Client: The target is a Parcubacteria protein containing the N-terminal domain of the ATP synthase F1 delta/epsilon subunit, and the binder is a nanobody.

Target sequence: MLRLIVAQVDKTLFEGEITQVTCPGEMGDLTVLSHHAPLVTPLRAGELKIVDHEGVETYIKVTGGILEVGSNTATILL

Starting nanobody: QVQLVESGGGLVQAGGSLRLSCTASGRDLNIIFMAWFRQAPGKEREFLATVITSDDKTYYMDSVKGRFTISRDKGKNTVYLQMDSLKPEDTAVYYCTAGIRGEGLKIYWGQGTQVTVSS

Predicted structure:
């Protein structure tokens, strides 16, 4: 499982345990799963695709931002 | 505890330049990235540029690429935004942000500094 937080300055857009998130990275879409290697990278315009352990998909629009991946955590700042 | 303090904003004519700075107060901070956002009147805050501290790699959104330069001073926990060839559409409050690792990653924001570009 992966702990995901998607935040703006004053609010949390998503917080929870997920199986994967697909992000619009600089070099194309990238998918973060549990145990993903650490990274910090900017996000380009596009969409986050969030999948929980029940297979429920959540989509969040991105105009730009930053993804940080830790051990079993991911933080997306928009 | 941790505070980000921005400075360098002001009024400038189109075509002019400004240099913003932002310092994170604190000792032994494990800063993972520092970044600049801006918010124009009536618009949402937008990401502009970031520097990643592990390798000092920089990234820019297309709207500012070639005109703005992000840099940092490792010894002072300070990030800069050199803003050249300013346009009226660059008028906004500019915010510094930092991702700092402690027990987890925590996001800190400055108070913002006003940049106004007159035509």
């Amino acid at each position: 499982m992966l702990r995901l937080i998607v935040a703006q300055v004053d609010k949390t857009l998503f917080e929870g345990e997920i199986t994967q998130v697909t992000c619009p990275g600089e070099m194309g879409d990238l998918t973060v799963l549990s145990h993903h290697a650490p990274l910090v990278t900017p996000l380009r315009a596009g969409e986050l695709k969030i999948v929980d352990h029940e297979g429920v998909e959540t989509y969040i629009k991105v105009t730009g931002g930053i993804l940080e991946v830790g051990s079993n955590t991911a933080t997306i700042l928009l | 505890q941790v505070q980000l303090v921005e400075s360098g904003g002001g009024l400038v004519q189109a075509g002019g330049s400004l240099r913003l700075s932002c310092t994170a107060s604190g000792r032994d901070l494990n800063i993972i990235f520092m970044a600049w956002f801006r918010q124009a009147p009536g618009k949402e805050r937008e990401f502009l540029a970031t520097v990643i501290t592990s390798d000092d790699k920089t990234y820019y959104m297309d709207s500012v690429k070639g005109r703005f330069t992000i840099s940092r001073d490792k010894g002072k926990n300070t990030v800069y935004l050199q803003m050249d060839s300013l346009k009226p559409e660059d008028t906004a409050v500019y915010y510094c942000t930092a991702g700092i690792r402690g027990e987890g990653l925590k996001i800190y924001w400055g108070q913002g500094t006003q940049v106004t570009v007159s035509s």

How does it sit?

Consultant: Every structure here is computed, and every change in binding is a model's prediction rather than a measurement. Numbering runs sequentially along each chain, not by an antibody scheme.

The nanobody covers a largely hydrophobic patch on the target's strands. F33 in CDR1 lies against target V40, I66 and L77. From CDR2, T50 meets target I66, I52 meets V40, and Y59 meets E26 and P42. In CDR3, R101 forms a salt bridge with target E68, L105 touches E68 and T75, and I107 touches L77.

The framework also takes part: F47 and M61 lie near target G64, while F37, R45 and W109 cover the region around target V9, L77 and L78. This design is our first baseline, the best so far against which each trial is compared.

Client: Trial 1 combines Y59L in CDR2 with L105Y in CDR3. What happens?

Consultant: The pair is predicted to impair binding severely. Y59 originally rests against target E26 and P42, and L105 against E68 and T75. One site loses an aromatic ring and the other gains one, but the variant cannot be placed reliably, so neither substitution can be singled out.

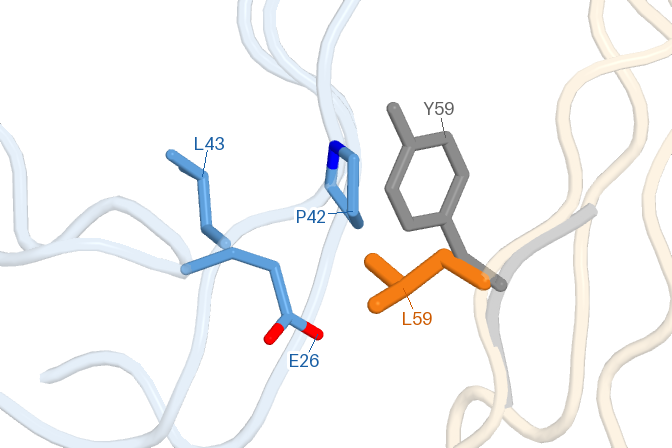
Y59L near target E26, P42 and L43, with the variant laid onto the earlier pose; the old side chain is gray, the new one orange and target residues blue. Throughout, dashed lines are the polar contacts of just the one model drawn; only those that persist from model to model count as bonds in the text.

Client: Trial 2 pairs T50W in CDR2 with L105T.

Consultant: Together they are predicted to destabilize the complex greatly. The small T50 sits against target I66, where tryptophan may be too bulky, while L105T shortens a side chain touching target E68 and T75. With no dependable pose, crowding is only an inference.

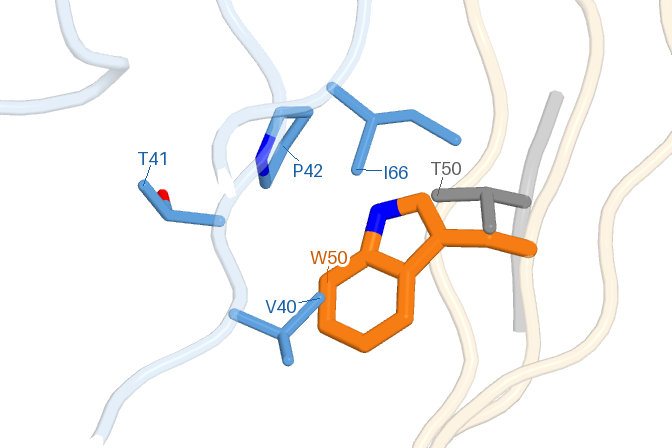
T50W beside target V40, T41, P42 and I66.

Client: What about trial 3, I32K in CDR1 with R101M in CDR3?

Consultant: This variant is predicted to impair binding. Methionine is uncharged and cannot keep the salt bridge from R101 to target E68. I32 only grazes target V40 and E68, and the lysine replacing it makes no lasting contact despite its positive charge. Binder F47 and M61 also lose target G64, and Y59 loses E26. The missing bridge is a plausible cause, though not an isolated one.

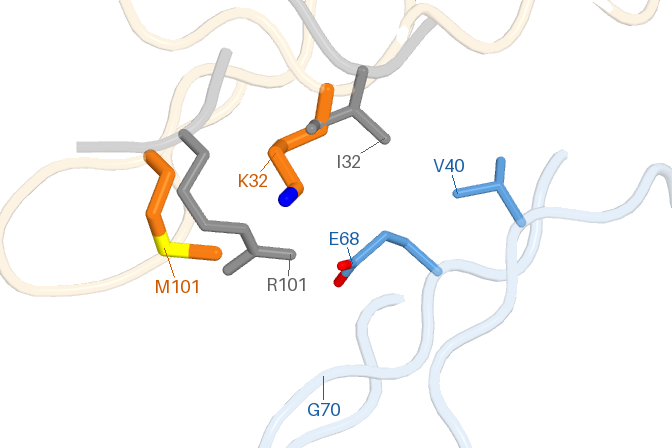
R101M and I32K with target V40, E68 and G70.

Client: Trial 4 is S54I, in CDR2.

Consultant: Predicted binding is essentially unchanged. Neither serine nor isoleucine holds a contact with the target, so the added hydrophobic surface has nothing to lie against.

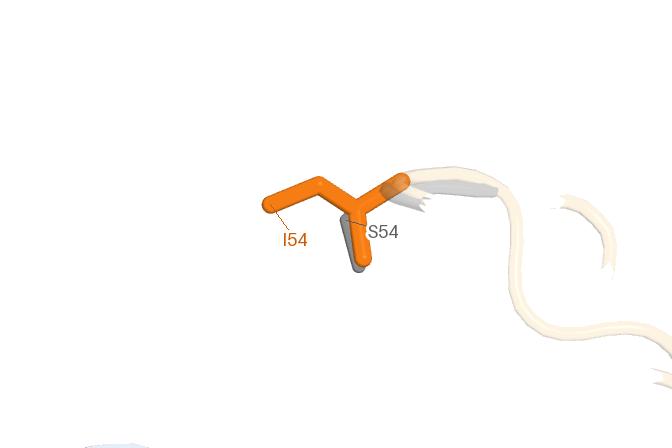
S54I, with no target residue close enough to be drawn.

Client: In trial 5, F33M comes with T50F.

Consultant: That combination is predicted to destabilize the complex. Where F33 spans target V40, I66 and L77, methionine keeps only I66. The new ring at position 50 extends beyond I66 to target V40, T41 and P42. Elsewhere, binder I32 picks up target E68 and F37 picks up I66, while L105 loses T75 and W109 loses L77. A ring at 50 apparently does not make up for the ring removed from 33.

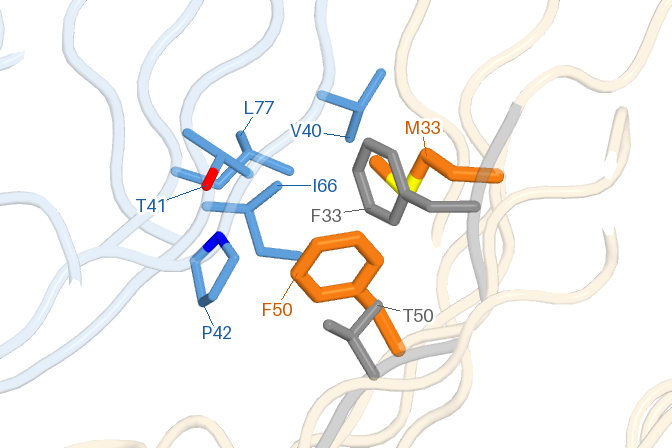
F33M and T50F among target V40, T41, P42, I66 and L77.

Client: How does trial 6 fare, with I32N and Y59M?

Consultant: It is predicted to leave binding about the same. Asparagine at 32 gains a hydrogen bond to target E68, while methionine at 59 keeps target P42 but loses E26. These may offset each other, or both may matter little.

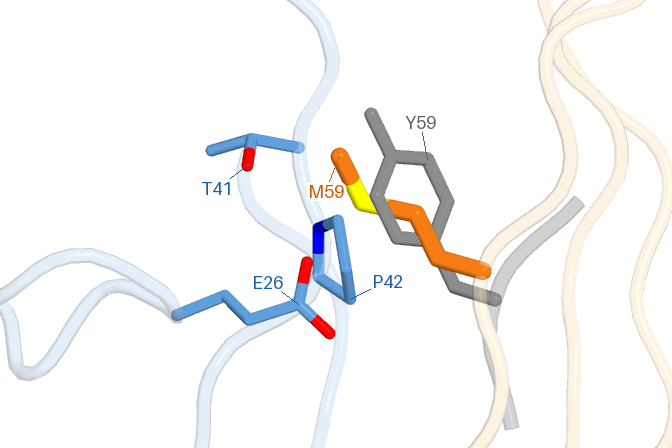
Y59M near target E26, T41 and P42.

Client: Trial 7 makes A35Y in CDR1 and Y59R.

Consultant: The complex is predicted to be about as stable as the baseline, although the pose shifts. A35 only brushes target I66, whereas tyrosine lies against I66 and L77. R59 touches target E26, P42 and R44, forming a salt bridge with E26.

In the shifted pose, binder F37 trades target L77 and L78 for V9, R45 leaves V9 for a salt bridge with target D10, and T50 reaches P42. The new contacts seem to replace old ones without net gain.

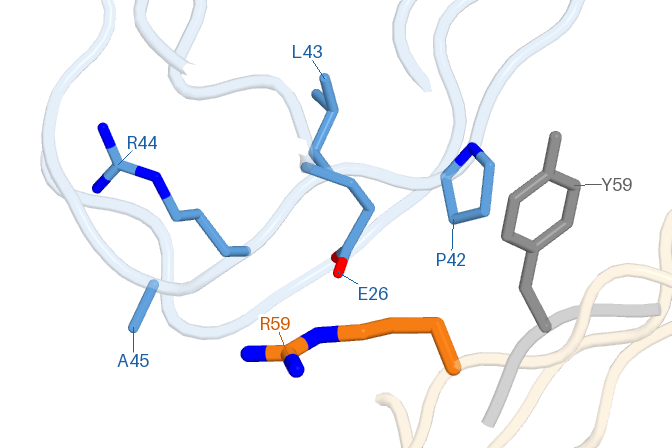
Y59R with target E26, P42, L43, R44 and A45.

Client: And A35G, in trial 8?

Consultant: No real change in binding is predicted. Glycine gives up the methyl group that brushes target I66, suggesting that this faint contact contributes little.

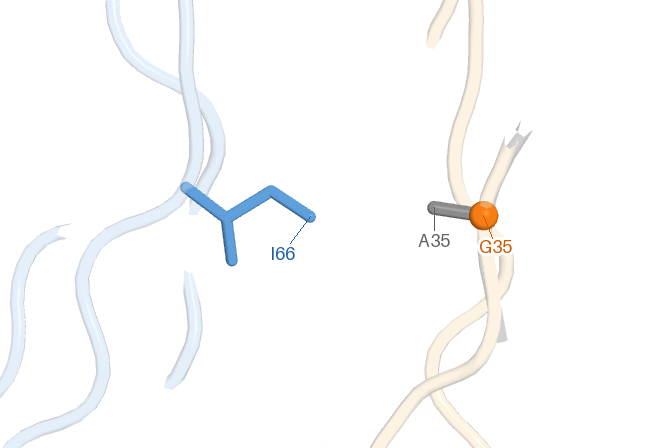
A35G next to target I66.

Client: Trial 9 changes two CDR3 residues, G102R and E103S.

Consultant: Predicted stability stays roughly level. The pair makes the loop more positive, but neither position engages the target before or after. Extra charge without a nearby partner seems to offer little.

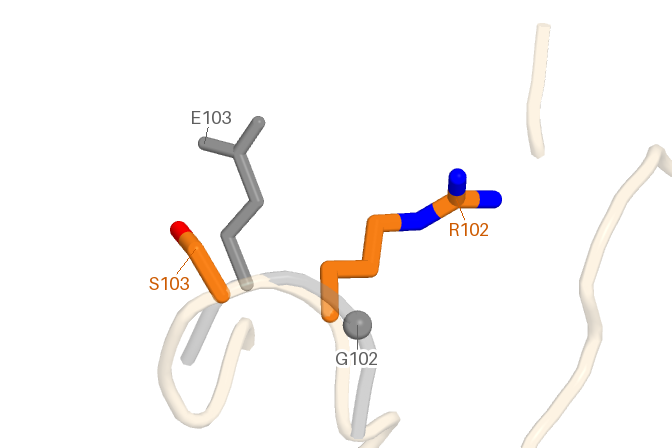
G102R and E103S, with no target residue near enough to show.

Client: Trial 10 takes T53W together with S54I, both in CDR2.

Consultant: These are predicted to make little difference to binding. Both side chains become larger and more hydrophobic, yet like the originals they find no lasting hold on the target.

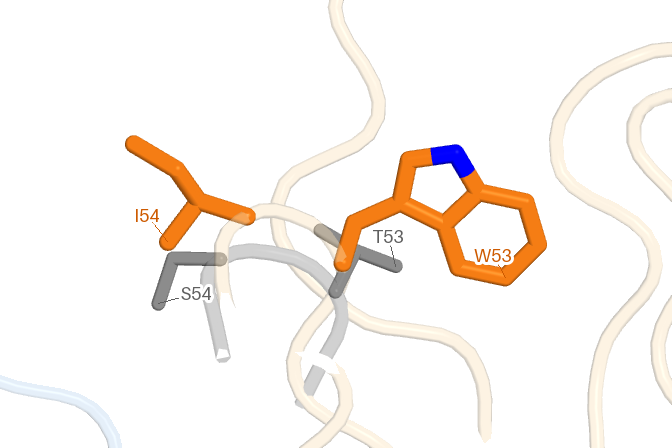
T53W and S54I, with no target residue within drawing range.

Client: What does F33R do in trial 11?

Consultant: On its own, it is predicted to impair binding drastically. F33 lies among target V40, I66 and L77, all nonpolar, and with arginine there the nanobody has no convincing placement. The likely problem is putting a charge where a flat hydrophobic ring fits.

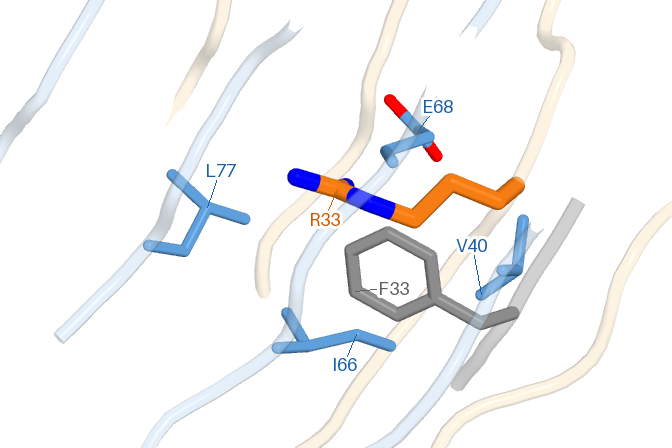
F33R facing target V40, I66, E68 and L77.

Client: Trial 12 combines F33Y and Y59V.

Consultant: They are predicted to destabilize the complex severely, leaving no reliable pose. Tyrosine keeps the ring at 33 but brings a hydroxyl toward nonpolar target V40, I66 and L77. Valine at 59 may be too short to reach target E26 and P42. Either or both could be responsible.

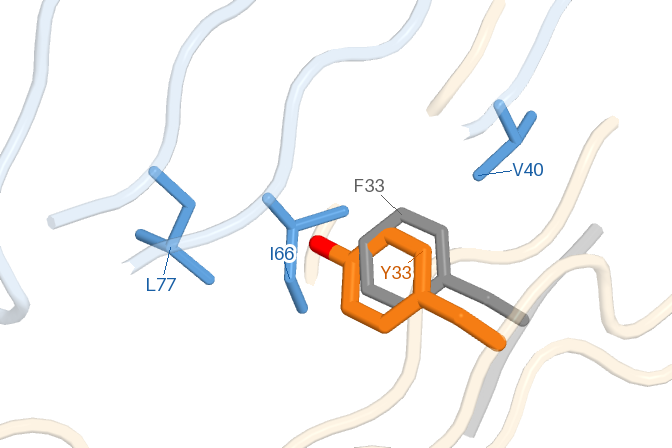
F33Y against target V40, I66 and L77.

Client: Next is T50Y, in trial 13.

Consultant: This single substitution is predicted to impair binding greatly. Threonine sits against target I66, whereas the tyrosine variant cannot be placed with confidence. All the aromatic residues tried here appear in poorer designs, which suggests limited room. Phenylalanine does retain a pose in trial 5, perhaps because F33 is replaced at the same time.

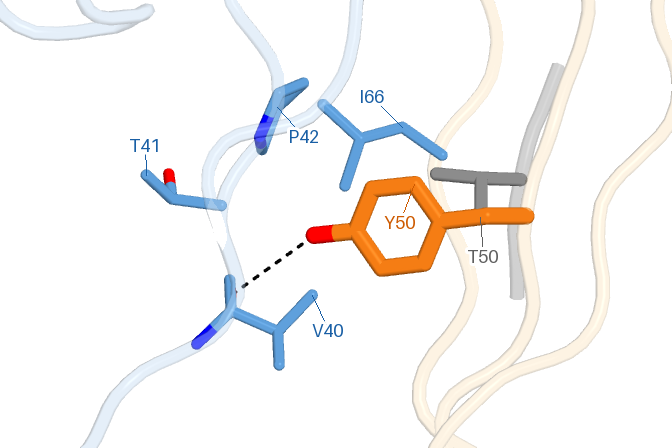
T50Y near target V40, T41, P42 and I66.

Client: Trial 14 tries L105T alone.

Consultant: It is predicted to have little effect on binding. Threonine loses leucine's contact with target T75, but stays against E68 and hydrogen-bonds to it. Binder F33 now touches E68 too. Since this exchange is tolerated, T50W becomes the likelier cause of the loss in trial 2.

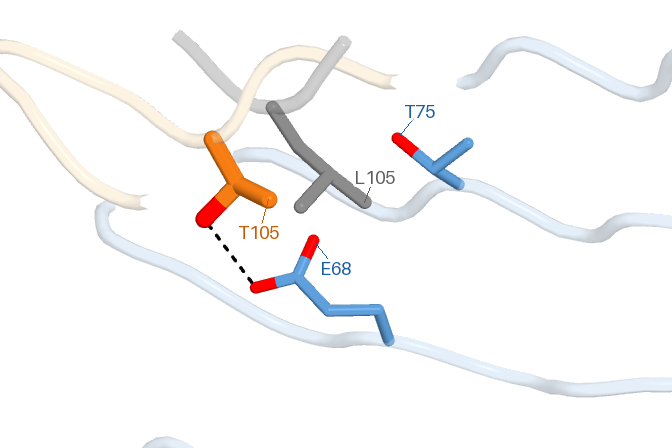
L105T beside target E68 and T75.

Client: What comes of I32A in trial 15?

Consultant: The predicted stability hardly moves. Alanine loses the glancing contacts with target V40 and E68, so isoleucine appears to contribute little there.

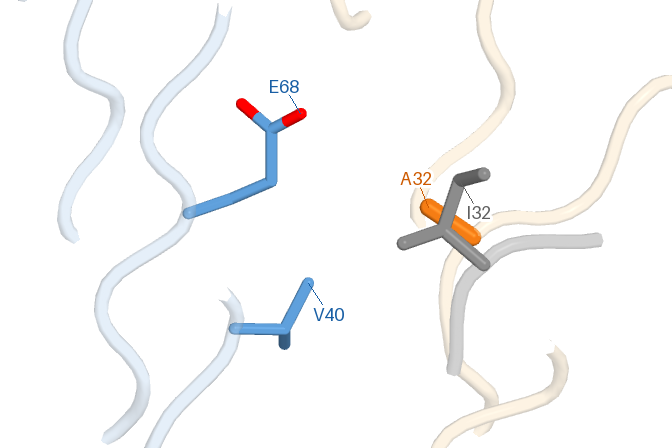
I32A near target V40 and E68.

Client: Trial 16 pairs F33L with L105I.

Consultant: The two are predicted to impair binding sharply, and no trustworthy pose emerges. Both keep their hydrophobic character, but leucine lacks the flat ring that spans target V40, I66 and L77, and isoleucine changes the shape facing E68 and T75. The other results at 33 make F33L the stronger suspect, though it is not isolated.

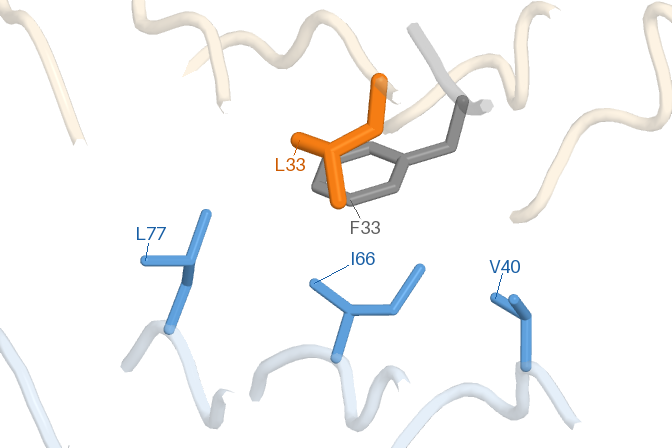
F33L among target V40, I66 and L77.

Client: And trial 17, I32R?

Consultant: It is predicted to improve binding greatly, and it becomes the new baseline. Where isoleucine merely grazes target V40 and E68, arginine lies against both and forms a salt bridge with E68. Binder R101 keeps its own bridge to E68 and gains a hydrogen bond to target T73.

Arginine's long chain and broad charged tip plausibly suit a site with a nonpolar residue beside an acidic one. Charge alone may not suffice, since lysine makes no lasting contact in trial 3, although that variant also lacks R101.

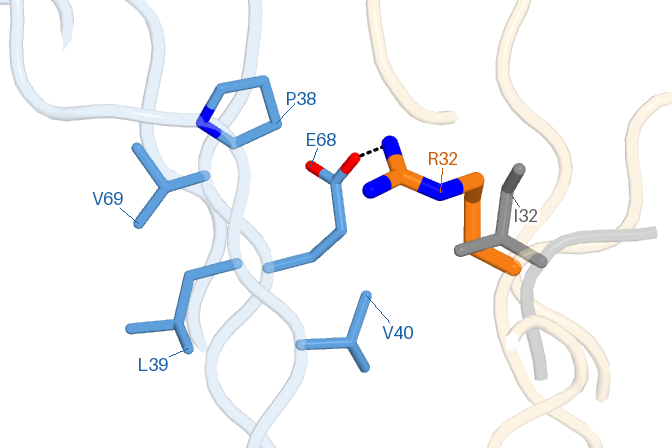
I32R with target P38, L39, V40, E68 and V69.

Client: Trial 18 applies R32V and, in CDR2, D55T to that baseline.

Consultant: This is predicted to destabilize the complex greatly, so the baseline keeps R32 and D55. Valine only skims target V40 and E68, the salt bridge from position 32 disappears, and R101 loses its hydrogen bond to target T73. Binder T97 gains a contact with target L77, apparently too little to compensate. Position 55 stays clear of the target either way, so losing the arginine is the likely cause.

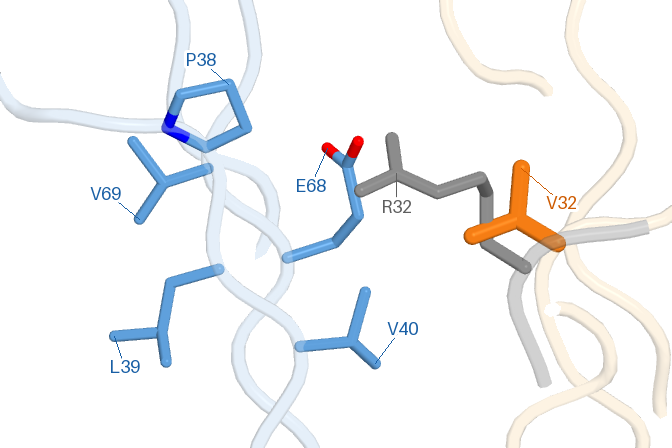
R32V with target P38, L39, V40, E68 and V69.

Client: Trial 19 makes D28T in CDR1 and K57S in CDR2.

Consultant: The pair is predicted to improve binding and is carried forward as the baseline. Each substitution replaces a charged side chain with a small polar one. Neither position holds a target contact before or after, so the contacts do not explain the gain, and neither substitution can take the credit alone.

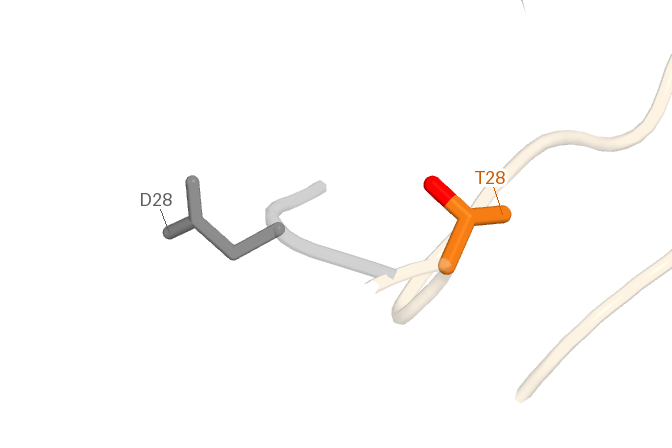
D28T, with the old binder laid onto the new pose and no target residue close enough to be drawn.

Client: Which design is best overall?

Consultant: The one from trial 19, carrying D28T, I32R and K57S. It is predicted to bind far better than the start, with a confidently modelled interface.

Final nanobody: QVQLVESGGGLVQAGGSLRLSCTASGRTLNIRFMAWFRQAPGKEREFLATVITSDDSTYYMDSVKGRFTISRDKGKNTVYLQMDSLKPEDTAVYYCTAGIRGEGLKIYWGQGTQVTVSS

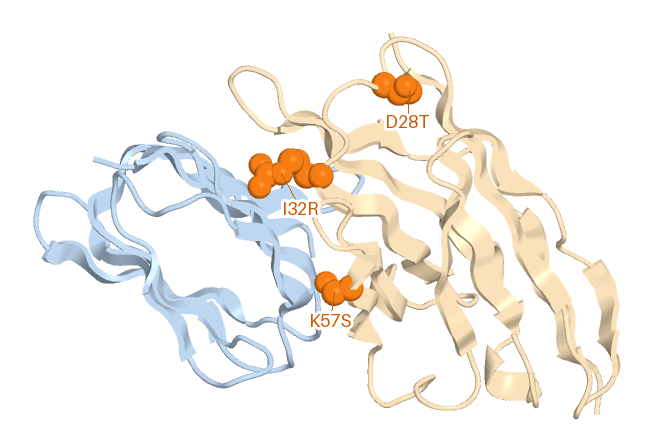
The whole final complex, with the target pale blue, the binder pale orange and the side chains that differ from the start as orange spheres.

Client: So what does this target want from a binder?

Consultant: The predictions favor hydrophobic cover over target V40, I66 and L77, with phenylalanine at binder position 33 and a small residue such as threonine at 50. Binder F37, R45, F47, I52, M61, I107 and W109 complete that surface, though no trial varies them. Beside it, the predictions favor arginines at both 32 and 101, each bridging to target E68.

The edges are more flexible. Position 105 accepts leucine or threonine. At 59, tyrosine, methionine and arginine all reach target P42 in designs of similar predicted strength, while leucine and valine appear only in much poorer pairs. Adding bulk at 53 and 54, or positive charge at 102 and 103, brings no predicted benefit.

Above all, the predictions argue against replacing F33, putting an aromatic ring at 50, or giving up either arginine that faces target E68.